# Designing a minibinder against repressor protein CI

The target is repressor protein CI.

Target sequence: MKEFIGGKDVISRIMEAYGFANRRLLAEHLGMPHSTFGTWAKRGFFPAELVIRCVSETGARLDYVAYGNEPIFDNSDDLKYFHTIKLESGKSFIVENKPFLLPYLPNLDSRESYDKVFRIDEDNHTYFATSDYGNLVDGEYFVIVENSHLIRYITVLPAGKIRVDGGKFSFECELSDIDVVGKVILKMEKM

Starting binder: ERVDTEPALPPFSGYFDELLEFLLRGGTPEDFIKLVPPPEDLDPVALLVLVARARRLARRARR

Predicted starting complex, target first:
Amino acid sequence: MKEFIGGKDVISRIMEAYGFANRRLLAEHLGMPHSTFGTWAKRGFFPAELVIRCVSETGARLDYVAYGNEPIFDNSDDLKYFHTIKLESGKSFIVENKPFLLPYLPNLDSRESYDKVFRIDEDNHTYFATSDYGNLVDGEYFVIVENSHLIRYITVLPAGKIRVDGGKFSFECELSDIDVVGKVILKMEKM
Amino acid sequence: ERVDTEPALPPFSGYFDELLEFLLRGGTPEDFIKLVPPPEDLDPVALLVLVARARRLARRARR
């Protein structure tokens, strides 16, 4: 039986499986003190219960999370995990990576183009947006307007103006008045 | 204690300031990220929010 090796590396693989860039995000997800992971790393502790939870929740391979043997997920040409945010009342929050089947997304120039795609969950809707959308064209976008995080339809107008629709009131502004984070390429509604 | 996508400016303000300055000189975010990799503890979507804001501010400054 191969021995489990605790420490920094297993914690890093757990974070990778969830898609968390830092231990604070992992701590929030687990409902644990942030300092716990530093203690475990220093003492070489192997957190077996967390490894099991991680595999169960993320679908990452046990062999990867526990031992570092690639790949992190079983190879599926059709399934990809996306960095995901939850959109609520004009604010967005980082959550764990969530999967989706690539055949249901629009075809992009390459498999690597899907690395520019992120998922947005908002109540009854799920959106996929790309940060690599090229020139601004008419369409739906994830935008920030006066610190509100919103999905809005943008229409390009003459003279550097845009029309923003989808709120209670439509308005016109200049592109320099809003933050455009990504272009929506798929919108799904739960019925 | 959910984690907001807005950049926590005290930890990332140096990176943001360098990015904005690079854009003001006519650079692109893609080129900046290749030259100056983002902090490893910055969430990728939070990075996109930070980039969008830098781009807006750079665009406004050129008006």

All structures and outcomes here come from computation, and no affinity has been measured.

## Helix 4 and its target contacts

Design 1 changes the starting binder's Pro29 to Ala and Leu48 to Ala. Pro29, in helix 3, has no lasting target contact, while Leu48, in helix 4, rests against the target's Phe118 and Ser131. The pair is predicted to enhance affinity, and this design becomes the reference, the best so far. Ala29 stays clear of the target, Ala48 grazes target Ser131 and Val181, and binder Ala52 gains contact with target Val180. The helix may settle differently, but neither mutation can be credited alone.

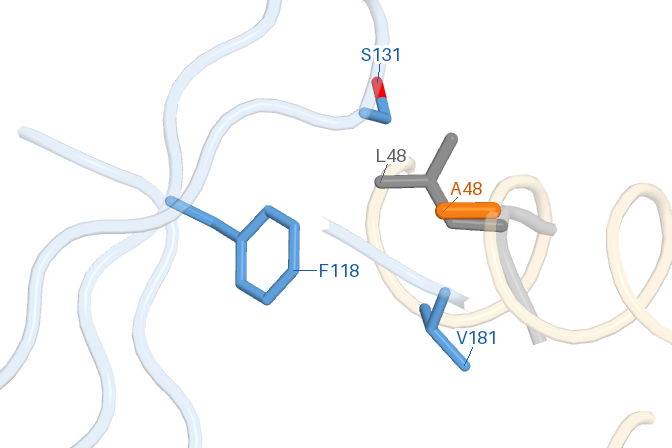
Leu48 to Ala beside Phe118, Ser131 and Val181, with the old side chain gray, the new one orange and target residues blue. Dashes in these pictures mark polar contacts in a single prediction; only those that persist from model to model count as bonds in the text.

Design 2 changes Asp41 to Glu and Ala52 to Met. Asp41, in a loop, forms a backbone hydrogen bond with target Asn22, and Ala52, in helix 4, lies against target Asp179, Val180 and Val181. When evaluated, the pair badly hurts predicted binding. No reliable complex emerges. Methionine may crowd a snug site, though Glu41 could also be responsible.

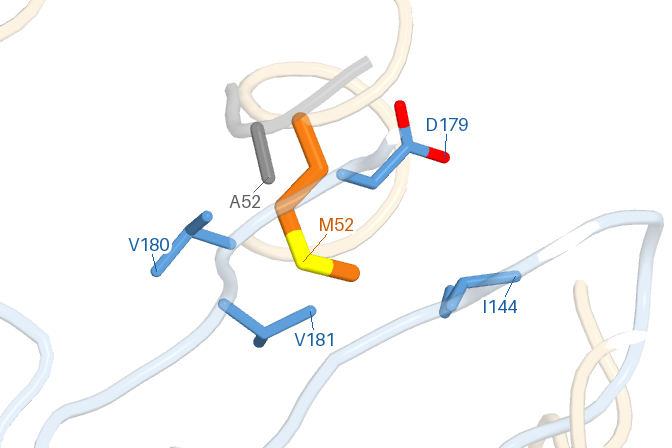
Ala52 to Met, overlaid on the reference pose, near target Ile144, Asp179, Val180 and Val181.

Design 3 changes Ala48 to Phe and Arg63 to Gln. Ala48 only brushes the target, while the terminal Arg63 forms a salt bridge with target Glu174. With these mutations, predicted affinity stays put, and the reference is retained. Phe48 meets target Lys116, Phe118 and Ser131, Gln63 hydrogen-bonds to target Glu174 and Ser176, and binder Ala52 loses target Val180. Hydrogen bonds may substitute adequately for the salt bridge.

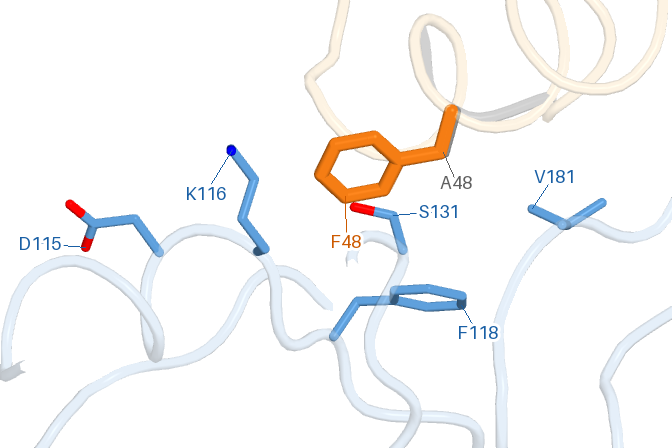
Ala48 to Phe near target Lys116, Phe118 and Ser131.

Design 4 makes Ala48 to Phe alone, replacing the light touch on target Ser131 and Val181. The substitution is predicted to be neutral and is not kept. The ring again reaches target Lys116, Phe118 and Ser131, while binder Ala52 again loses target Val180, so gain and loss may cancel. Comparison with design 3 suggests that Gln63 matters little.

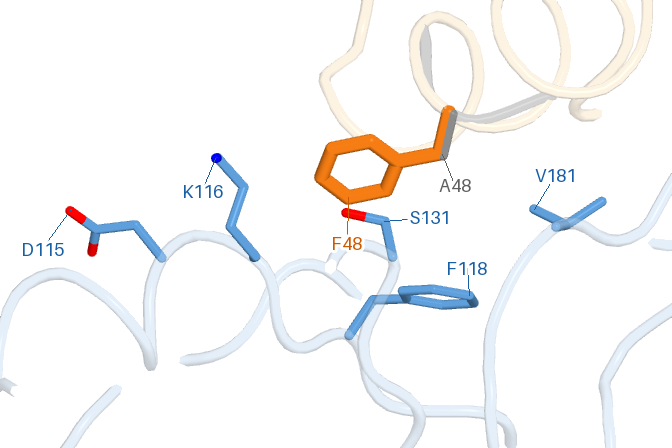
Ala48 to Phe as a single mutation, beside target Lys116, Phe118, Ser131 and Val181.

## Around the start of helix 4

Design 5 changes Phe16 to Ala and Asp43 to His. Phe16, in helix 2, makes no persistent target contact, and Asp43, just before helix 4, touches target Ile94. On evaluation, the pair hurts predicted binding. His43 keeps Ile94 and adds target His83, but hydrogen bonds from binder Arg2, Thr5 and Asp41 disappear. Ala16, also off the interface, may support the binder's fold poorly, or histidine may disturb the loop.

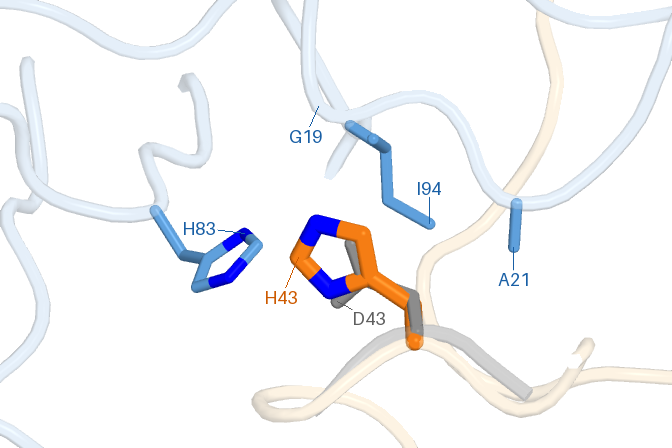
Asp43 to His near target His83 and Ile94.

Design 6 changes Ala48, with its faint contacts to target Ser131 and Val181, to Pro. In this event, affinity is expected to fall sharply. Pro48 touches Ser131. Binder Val45 gains target Ile94 and binder Arg59 bonds to the target's Ile178 backbone, but binder Val49 loses target Ile144. Since phenylalanine is tolerated here, size is an unlikely cause. Proline lacks the amide hydrogen needed within a helix and probably distorts it.

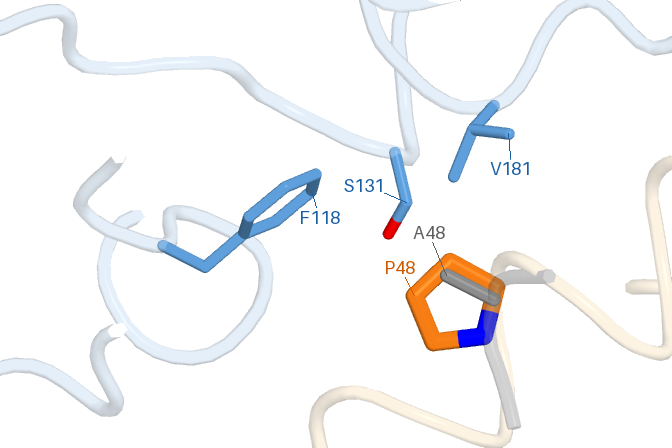
Ala48 to Pro beside target Phe118, Ser131 and Val181.

Design 7 changes Val45 to Ile and Leu50 to Val, both in helix 4. Val45 nestles against target Ile85 and Phe118, while Leu50 has no regular target partner. These substitutions reduce predicted affinity. Ile45 keeps both contacts and adds target His83 and Thr84, and Val50 remains off the interface. More contact need not mean a better fit: isoleucine may crowd the site, or valine, which favors helices less than leucine, may weaken the helix.

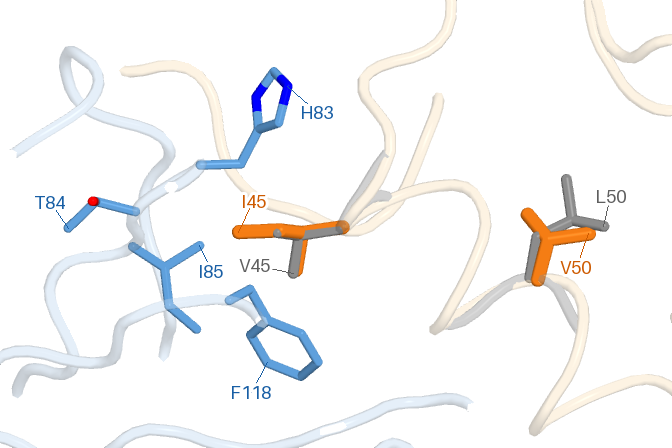
Val45 to Ile and Leu50 to Val, with target His83, Thr84, Ile85 and Phe118.

Design 8 changes Ala46, a helix 4 residue with no sustained target contact, to Leu. Evaluation predicts that this helps binding, and the design becomes the reference. Leu46 reaches target Ile94, probably burying more hydrophobic surface. The binder's N-terminal segment also adjusts. Glu1 gains backbone-to-backbone hydrogen bonds with target Glu28 and His29, and Thr5 gains a bond to the target's Ser92 backbone. Meanwhile, binder Arg2 loses its bond to Glu28 and Thr5 leaves target Ile85.

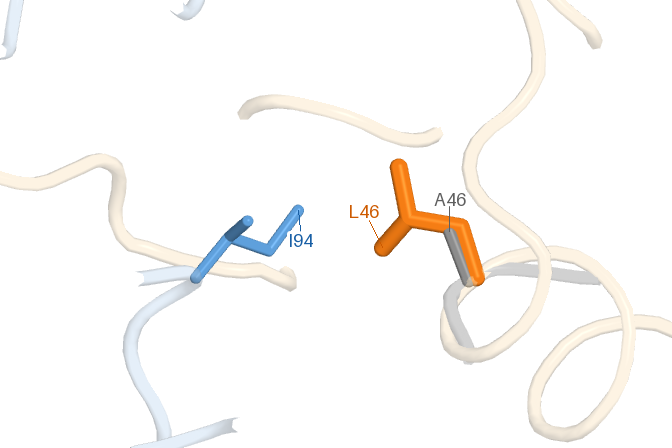
Ala46 to Leu beside target Ile94.

## The N-terminal segment and helix 4

Design 9 changes Asp4 to Glu and Arg56 to Leu. Asp4 touches target Phe93, while Arg56, in helix 4, lies along target Ser176 through Asp179 and forms a salt bridge with Asp179. With this pair, predicted affinity drops steeply. The binder's placement becomes uncertain. Leucine cannot pair with an acidic surface, which is a plausible cause, although Glu4 may contribute.

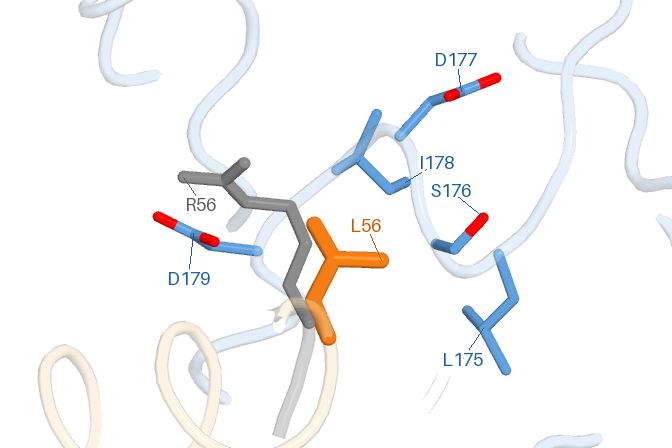
Arg56 to Leu, overlaid on the reference pose, beside target Ser176, Asp177, Ile178 and Asp179.

Design 10 changes Arg2 to Glu and Arg55 to Lys. Arg2 forms a salt bridge with target Glu88, touches Phe93 and sits near the like-charged Lys86. Arg55, in helix 4, skims target Tyr133. The substitutions are predicted to reduce affinity. Glu2 keeps only Phe93, and Lys55 has no stable contact. Binder Val45 gains target His83, but binder Thr5 loses a hydrogen bond to target Ser92 and binder Glu6 leaves target His149. Losing the salt bridge may loosen this segment.

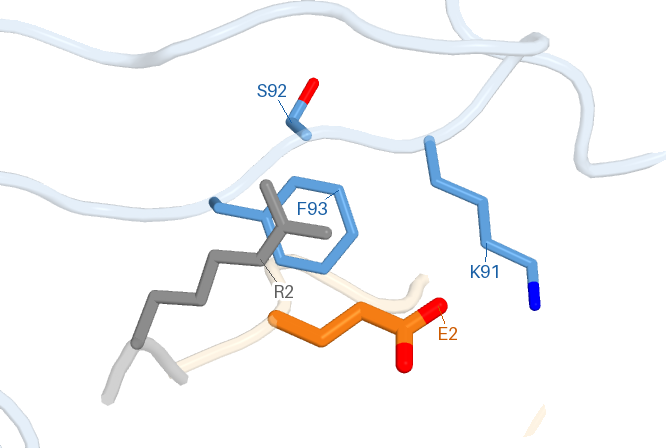
Arg2 to Glu, with the reference binder overlaid on the new pose, near target Lys91, Ser92 and Phe93.

Design 11 changes Arg63, the binder's salt-bridge partner for target Glu174, to Lys. When evaluated, this neither helps nor hurts predicted binding, so the reference stays. Lys63 preserves the bridge, though binder Glu1 loses its bond to target His29. As with glutamine earlier, the chain end seems tolerant of another long polar side chain.

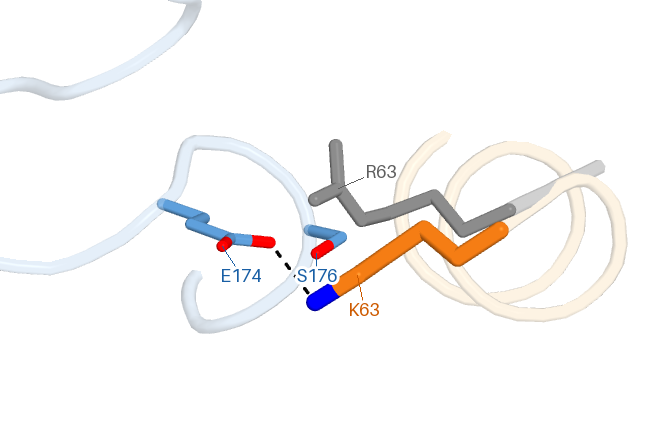
Arg63 to Lys beside target Glu174 and Ser176.

Design 12 changes Arg2 to Met and Arg60 to Glu. Arg2 pairs with target Glu88 and touches Phe93, while Arg60, in helix 4, only grazes target Ser176. Given these mutations, affinity is expected to decrease. Met2 contacts target Lys86, Phe93 and Val95, and Glu60 still grazes Ser176. The extra packing may not repay the lost salt bridge, or Glu60 may be unwelcome near the target's acidic residues.

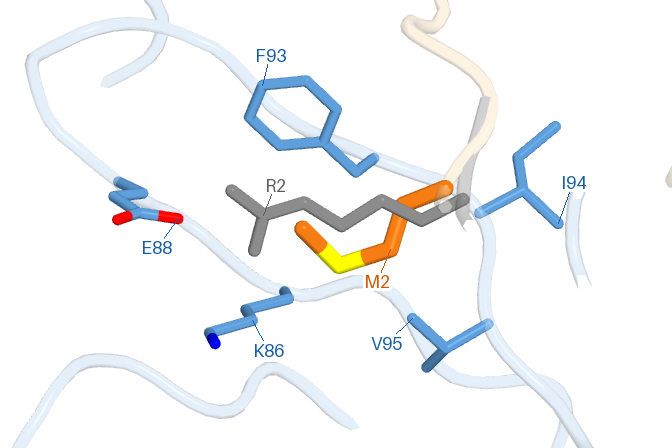
Arg2 to Met among target Lys86, Glu88, Phe93 and Val95.

Design 13 changes Asp4 to Leu and Val45 to Leu. Asp4 rests on target Phe93, and Val45 on target Ile85 and Phe118. The substitutions greatly reduce predicted affinity. The binder shifts, and its Glu1 loses both backbone bonds. Leu4 bonds to the target's Ser92 backbone and touches Ser92, Ile94 and His149, while Leu45 adds target His83. Either leucine may pull the binder out of its earlier alignment.

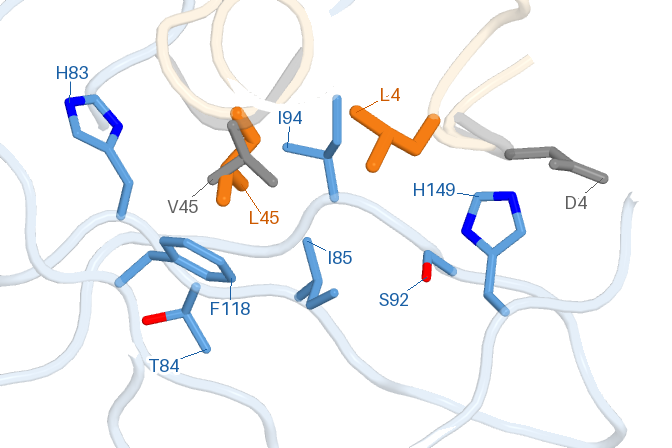
Val45 to Leu and Asp4 to Leu, with target His83, Ile85, Ser92, Ile94, Phe118 and His149.

Design 14 changes Val3 to Lys. This loop valine contacts target Leu25 and Glu28 and shares a backbone hydrogen bond with target Ile94. Evaluation predicts that the mutation hurts binding. Lys3 finds no lasting partner. Binder Glu1 loses its backbone bonds and binder Leu46 leaves Ile94, although binder Val45 gains target His83. A compact hydrophobic side chain probably anchors this segment better than a long charged one.

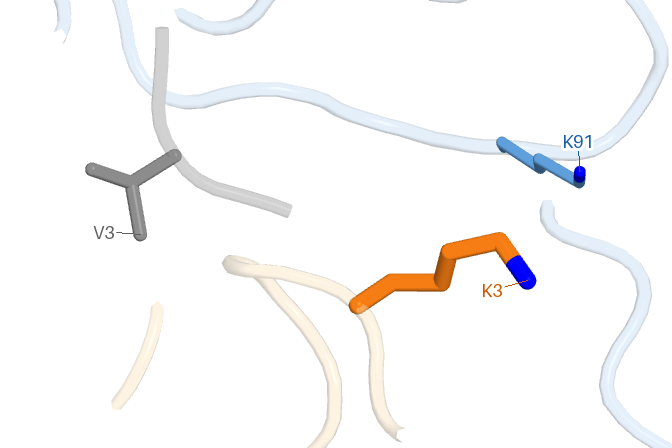
Val3 to Lys, with the reference binder overlaid on the new pose, near target Lys91.

Design 15 changes Arg2 to Ala and Ala52 to Leu. Arg2 engages target Glu88 and Phe93, and Ala52 fits against target Asp179, Val180 and Val181. In this case, affinity is expected to plunge. The complex cannot be placed with confidence. Other Arg2 replacements cost less, and both designs enlarging Ala52 lose a dependable pose, suggesting crowding there, although neither isolates it.

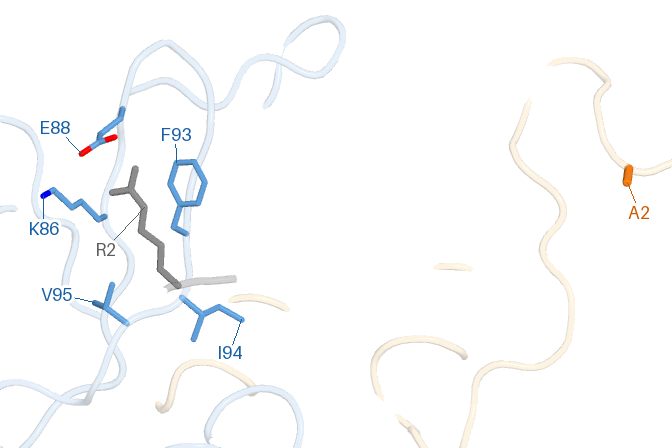
Arg2 to Ala, overlaid on the reference pose, near target Lys86, Glu88 and Phe93.

## The loop leading into helix 4

Design 16 changes Asp43 to Ser and Arg53 to Asp. Asp43 touches target Ile94, and Arg53, in helix 4, forms a salt bridge with target Asp179. The substitutions strongly reduce predicted affinity. No trustworthy pose results. Asp53 would replace attraction to Asp179 with repulsion, a likely cause, though the effect of Ser43 cannot be separated.

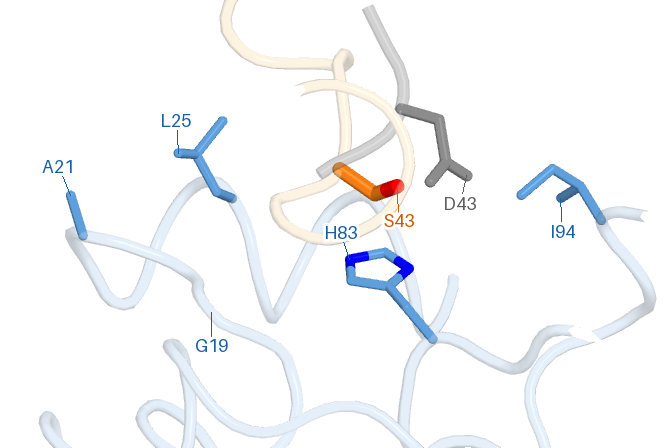
Asp43 to Ser near target Leu25, His83 and Ile94.

Design 17 changes Asp41, which has a backbone hydrogen bond with target Asn22, to Gln. On evaluation, this severely hurts predicted binding. Gln41 keeps the bond and also leans on Asn22, while binder Arg53 loses its packing against target Asp179. These small changes do not explain so large a drop. They do caution against blaming Met52 alone in design 2, which also lengthened this side chain.

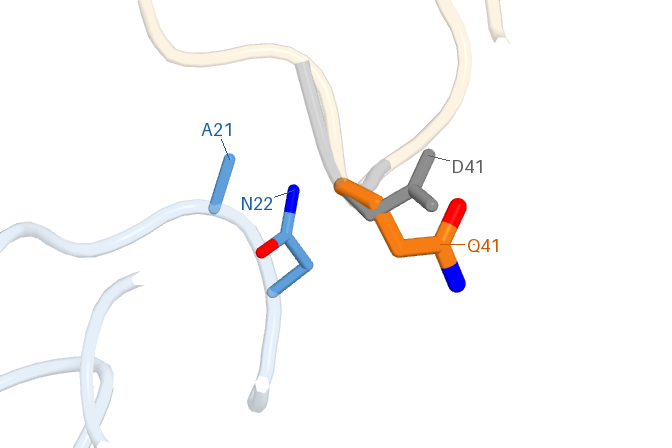
Asp41 to Gln beside target Ala21 and Asn22.

## The whole interface

The overall best is design 8, carrying Pro29 to Ala, Leu48 to Ala and Ala46 to Leu. It has a confidently modelled interface and is predicted to bind far better than the starting binder.

Final binder: ERVDTEPALPPFSGYFDELLEFLLRGGTAEDFIKLVPPPEDLDPVLLAVLVARARRLARRARR

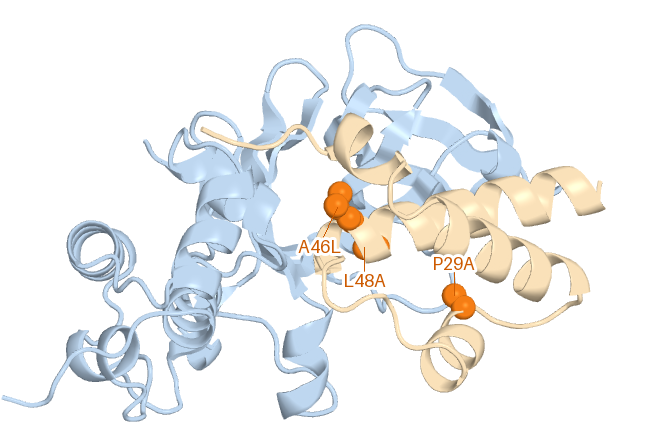
The final complex, with the target pale blue, the binder pale orange and the side chains that differ from the start as orange spheres.

The predictions favor a binder that grips with both its N-terminal segment and helix 4. In the first, they favor a compact hydrophobic Val3 against target Leu25, with backbone hydrogen bonds to target Glu28, His29, Ser92 and Ile94. Arg2 also appears useful opposite target Glu88.

Along helix 4, they favor hydrophobic packing: Val45 on target Ile85 and Phe118, Leu46 on target Ile94, and Val49 on target Ile144 and Val181. Position 52 seems to need a small side chain, and Arg53 and Arg56 suit the target's acidic Asp179, though the evidence for these and for positions 2 and 45 comes from paired mutations. Position 48 accepts alanine or phenylalanine, and position 63 accepts arginine, lysine or apparently glutamine.

The predictions argue most directly against lysine at 3, glutamine in place of Asp41 and proline at 48. More tentatively, they discourage added bulk at 45 or 52 and loss of the positive charges facing target Glu88 and Asp179.